Interviewer: The starting design is a minibinder of 64 residues, and its target is a putative nucleic acid-binding protein from bacteria.

Target sequence: MKIYFDVCCLNRPYDNQTQDRIRLESEAVIAILRHVESGEWSLVSSGVVNYEISRTFDNERKSRLFLLVQGASVFIPVVQETYIRAGELQHELGIKAYDALHIACAEQGGVDVFLSTDDRLVRAVKRKSGLTNTRVENPLTWLQEVI

Starting design: MSIESLIRAIEFLLEILLEEFEEFGEVDPEHIIMLIKVAIQLVREIFGDDDDDDDDRVRRRRRR

How does it sit?

Designer: Every structure and binding effect here is computed, and none is measured. The binder's first helix lays F12 against target Y83, A86, G87, Q90, A97 and L101, with I16 nearby. Further along, binder E20 and F24 meet target Y51. The second helix runs past target Q80 and Y83.

Interviewer: Call that the template, a role any better mutant takes over. What does L6Q+E19K+E20Y+V38I do?

Designer: It ranks worse. In the template, E19 hydrogen bonds to the backbone of target A97 and Y98, and E20 to Y98. Both acids are replaced, but the mutant has no reliable pose to show which change matters.

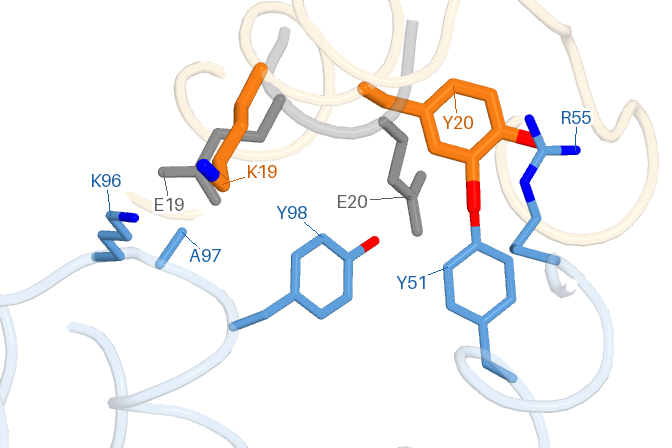
Binder E20Y and E19K near target Y51, A97 and Y98, with old side chains gray, new ones orange and target residues blue. In every panel, a dashed line is a polar contact in that particular model; a bond that most other predictions lack is treated as absent in the text.

Interviewer: And F12L alone?

Designer: Predicted affinity is far higher, making this the template. Leucine touches the same target residues as phenylalanine. Binder E20 gains a hydrogen bond to target Y51, while E19 loses its backbone bonds. I infer that the smaller, flexible hydrophobic side chain fits this patch more comfortably.

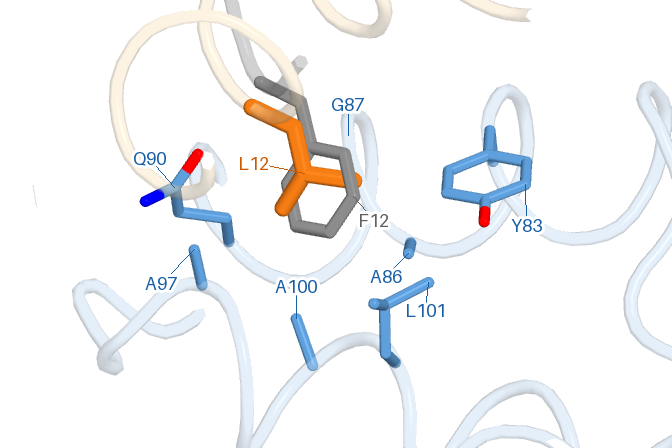
Binder F12L among target Y83, G87, A97 and L101.

Interviewer: What about S5R+L12F+I16Q+M34F?

Designer: The modelled interaction gets far weaker, with no dependable pose. The mutant removes the serine that bonds to target E88, and makes position 16 polar beside target A97, Y98 and L101. It also undoes F12L, which may account for much of the loss.

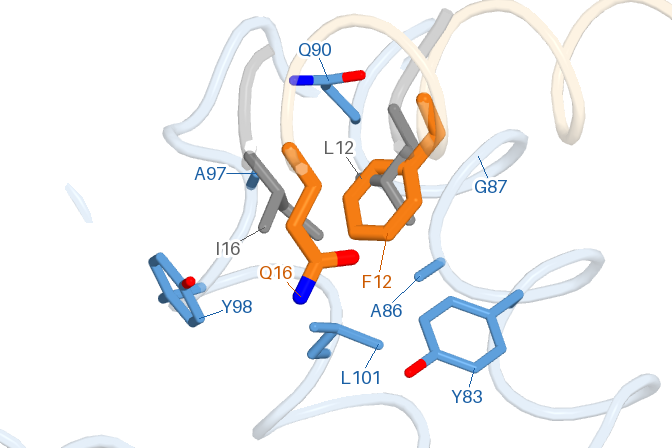
Binder L12F and I16Q beside target Y83, A97 and Y98.

Interviewer: How does S5Y+A9I+D28I+M34Q fare?

Designer: It ranks far worse, and its placement is uncertain. Binder S5 and A9 are small residues facing target E88 and I84, so enlarging them might crowd the interface, though neither replacement is isolated.

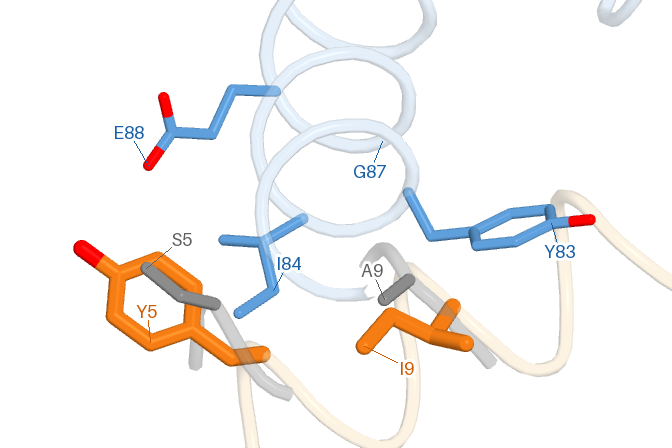
Binder A9I and S5Y near target I84 and E88.

Interviewer: Suppose the only replacement is F24E.

Designer: Predicted affinity is about the same, so the template stays. Glutamate keeps the ring's contact with target R55 and adds a salt bridge. The cost of stripping water from the charges may cancel that gain.

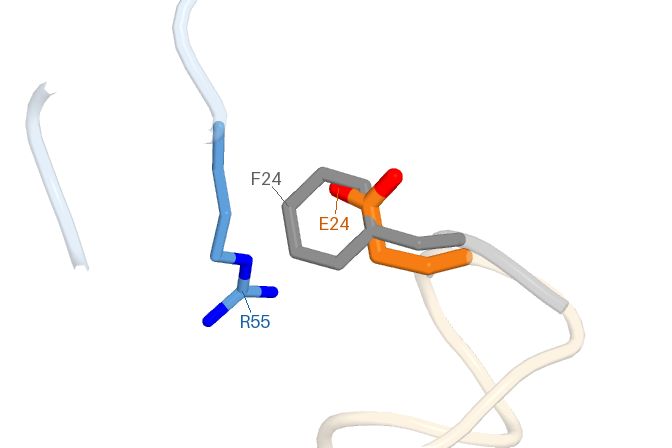
Binder F24E next to target R55.

Interviewer: What happens with L12Q?

Designer: The modelled interaction becomes far weaker. Glutamine bonds to the backbone of target A97 but loses leucine's contact with target Y83 and L101. A hydrogen bond seems a poor substitute for hydrophobic packing here.

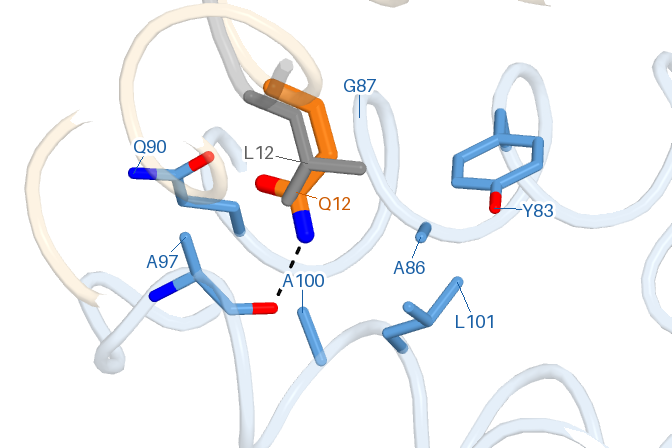
Binder L12Q with target Y83, A97 and L101.

Interviewer: And S5T+L12N+H31N+I32A?

Designer: That mutant ranks far worse. Binder N12 bonds to target Q90 and the A97 backbone but no longer reaches Y83 or L101, echoing glutamine. Positions 5 and 31 also lose their bonds to target E88 and Y83, so the blame may be shared.

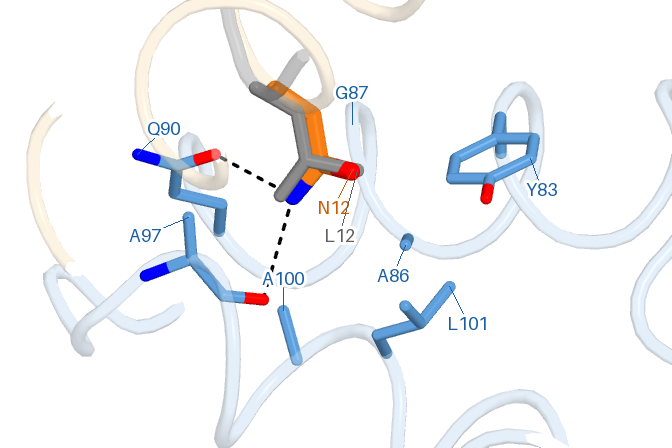
Binder L12N facing target Q90, A97 and L101.

Interviewer: What does H31W do in the second helix?

Designer: It leaves predicted affinity essentially unchanged and is not kept. Tryptophan extends to target Y98 and L101 and swaps histidine's hydrogen bond to Y83 for one to Y51. Binder L12 loses touch with target Y83, perhaps offsetting the extra surface.

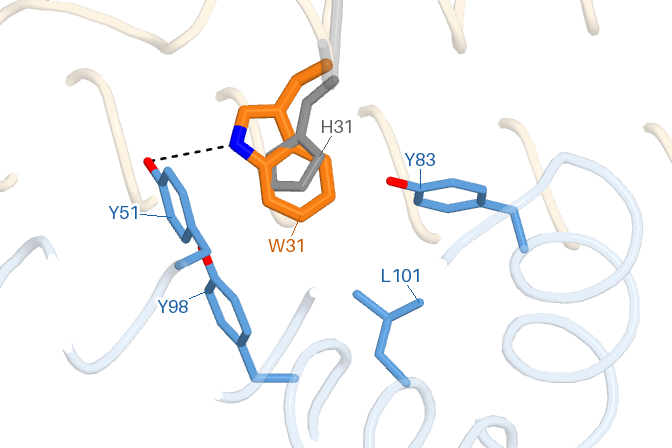
Binder H31W among target Y51, Y83, Y98 and L101.

Interviewer: How about S5M+L12T+V38T+Q41Y?

Designer: Predicted affinity is far lower. Binder T12 bonds to target Q90 but falls short of Y83, A97 and L101. Binder T38 gains a bond to target Q80 as position 41 loses one, and M5 only grazes target E88. Lost packing at position 12 is a plausible contributor.

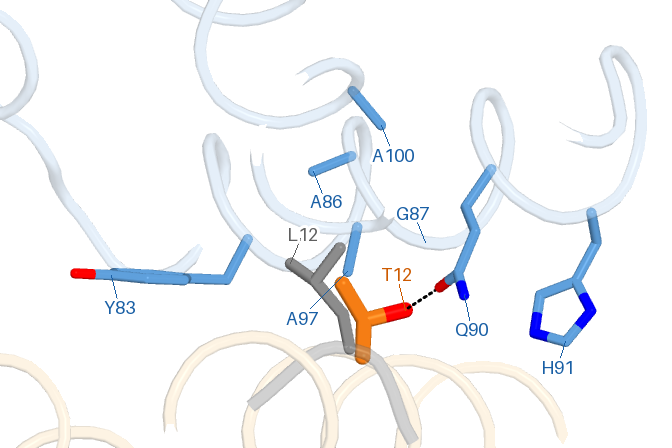
Binder L12T near target A86, G87 and Q90.

Interviewer: What comes of F24Y?

Designer: The modelled interaction gets stronger, and this becomes the template. Tyrosine still lies against target R55 and also reaches Y51, while binder E20 and H31 give up interactions with that residue. The hydroxyl shows no hydrogen bond, so better ring packing is my tentative reading.

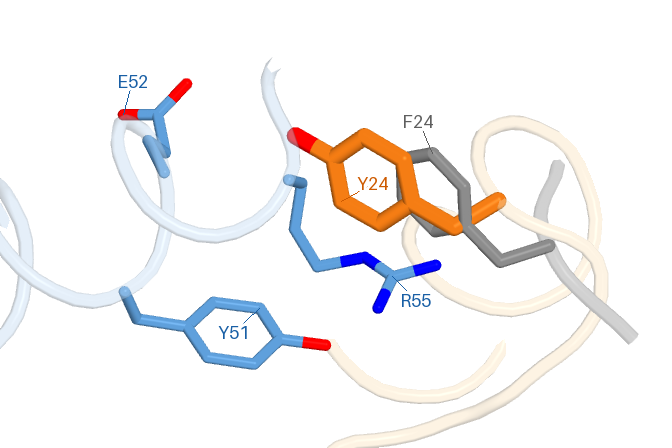
Binder F24Y beside target Y51 and R55.

Interviewer: And I16L?

Designer: It ranks about level, leaving the template in place. Leucine adds target Y83 and L101 to isoleucine's contacts with A97 and Y98. Either hydrophobic shape appears to serve.

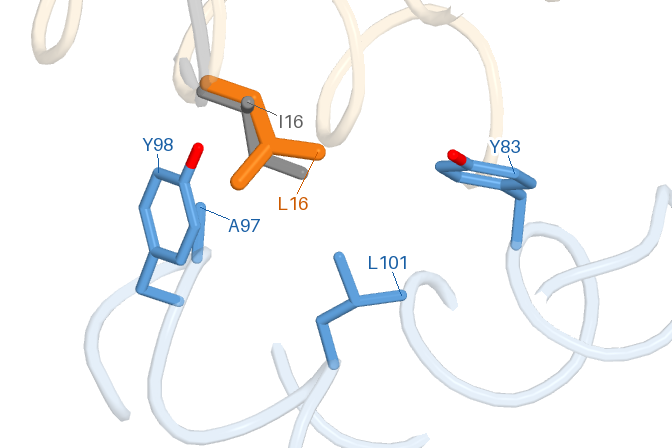
Binder I16L with target Y83, A97, Y98 and L101.

Interviewer: Where does R8K+L13M+E20D+V27A land?

Designer: Predicted affinity hardly moves, and nothing is carried forward. Binder K8 loses arginine's hydrogen bond to target H91, M13 still meets target Y83, and D20 adds a bond to target Y51. These could be individually neutral or could cancel.

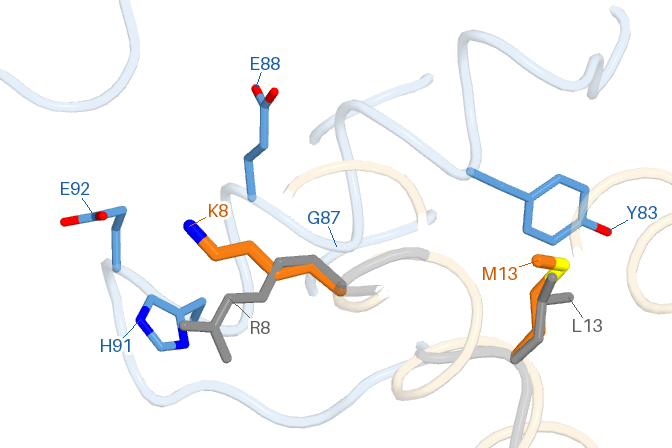
Binder R8K and L13M near target Y83, G87 and H91.

Interviewer: What about R8N by itself?

Designer: The modelled interaction holds steady, as does the template. Asparagine touches target G87 and H91 without arginine's hydrogen bond, suggesting that both the bond and the charge are dispensable.

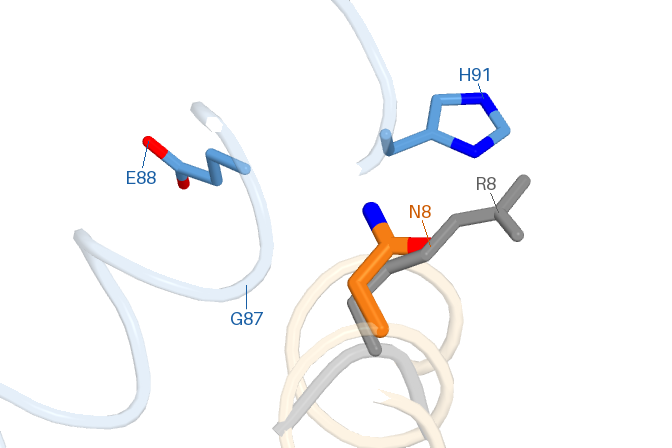
Binder R8N beside target G87 and H91.

Interviewer: And R8H+A9L+E20W+V38H?

Designer: It ranks far worse, with no trustworthy pose. Position 8 has tolerated change, so I suspect the added bulk elsewhere: L9 facing target I84, H38 facing target Q80, or W20 replacing an acid bonded to target Y98.

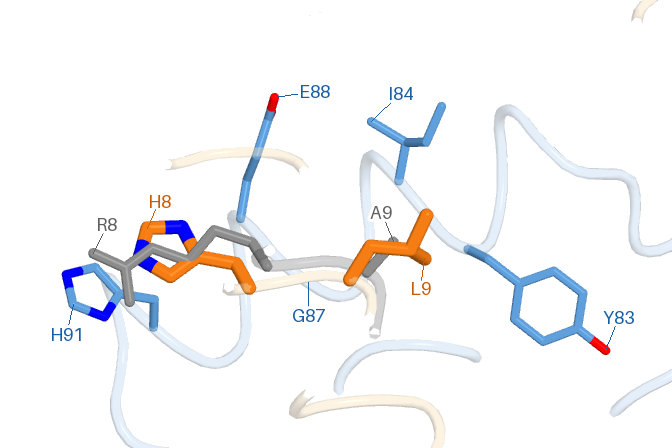
Binder R8H and A9L near target I84 and H91.

Interviewer: What does E20D+M34H+L35N+E45R give?

Designer: Higher predicted affinity, so all four replacements enter the template. Binder D20 bonds to target Y51 as well as Y98, H34 trades methionine's packing for a bond to target Y83, and N35 only brushes that ring. Binder R45 bonds to target Q80 and forms a salt bridge with E81, where glutamate had no steady contact, while binder E26 loses its bridge to target R55. The charge reversal looks sensible, but no replacement can be credited alone.

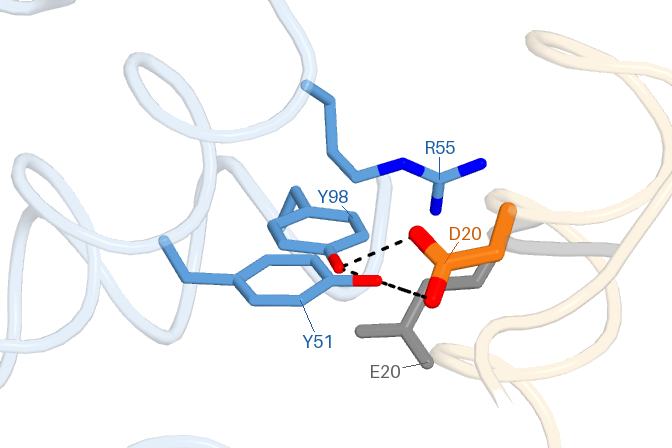
Binder E20D with target Y51, R55 and Y98.

Interviewer: How does E4R+L12Y+E26P+D28E compare?

Designer: The modelled interaction is far weaker. Binder Y12 keeps leucine's contacts and bonds to the target A97 backbone, yet binder S5 and R8 lose their bonds to target E88 and H91. The ring may shift the helix, consistent with phenylalanine's poorer showing, though the other replacements could contribute.

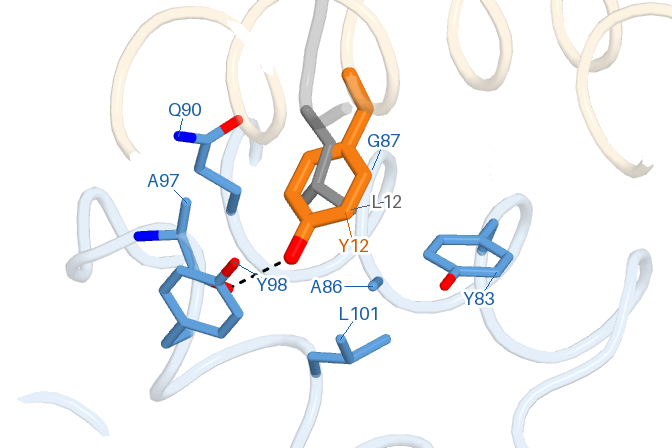
Binder L12Y among target Y83, G87, Q90 and A97.

Interviewer: And A9Q+L12N+H31L+L42T?

Designer: Predicted affinity is far lower. Binder N12 again forms hydrogen bonds while losing target Y83, and Q9 keeps alanine's neighbors. Binder L31 cannot bond to target Y51, and T42 largely gives up leucine's contact with target Q80 and I84. Several losses probably add up.

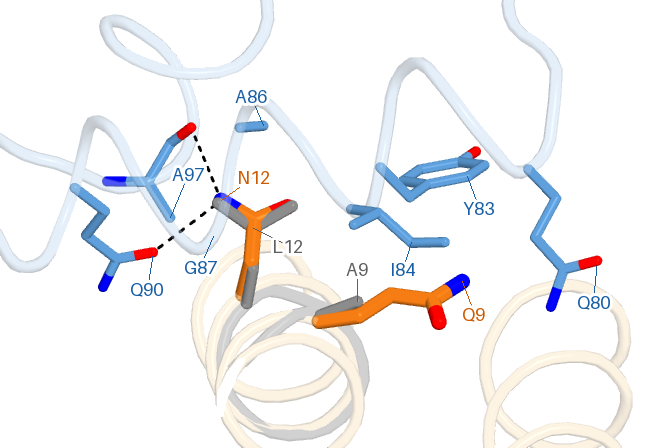
Binder L12N and A9Q near target Y83, I84 and Q90.

Interviewer: Which design is best overall?

Designer: The one carrying F12L+E20D+F24Y+M34H+L35N+E45R. It ranks far better than the start, and its interface is predicted with confidence.

Final design: MSIESLIRAIELLLEILLEDFEEYGEVDPEHIIHNIKVAIQLVRRIFGDDDDDDDDRVRRRRRR

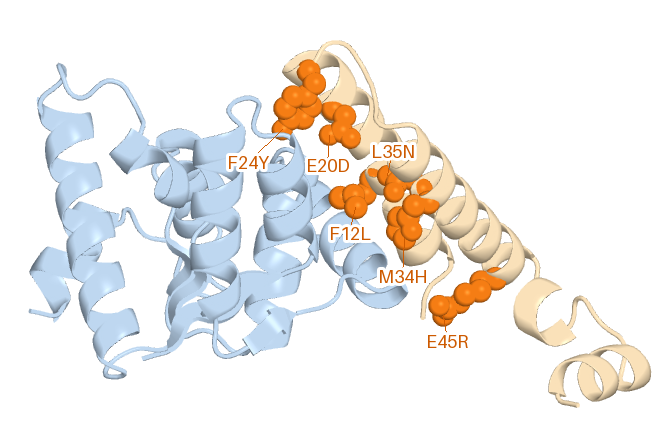
The final complex, with the target pale blue, the binder pale orange and side chains that differ from the start as orange spheres.

Interviewer: So what does this target want from a binder?

Designer: Above all, the predictions favor a medium-sized hydrophobic side chain at binder position 12, against target Y83, A86, G87, Q90 and A97. Leucine does best, and every mutant with a polar or aromatic residue there fares far worse, even with new hydrogen bonds.

Around it, they favor isoleucine or leucine at 16, an acid at 20 bonded to target Y98, and tyrosine at 24 beside target R55. The best model also has H34 bonded to target Y83 and R45 paired with target E81, though these are supported only as part of a group. Positions 8 and 31 allow some variety. Enlarging S5 or A9 looks risky, although that too comes only from combined replacements. An extra contact or salt bridge does not by itself promise higher predicted affinity.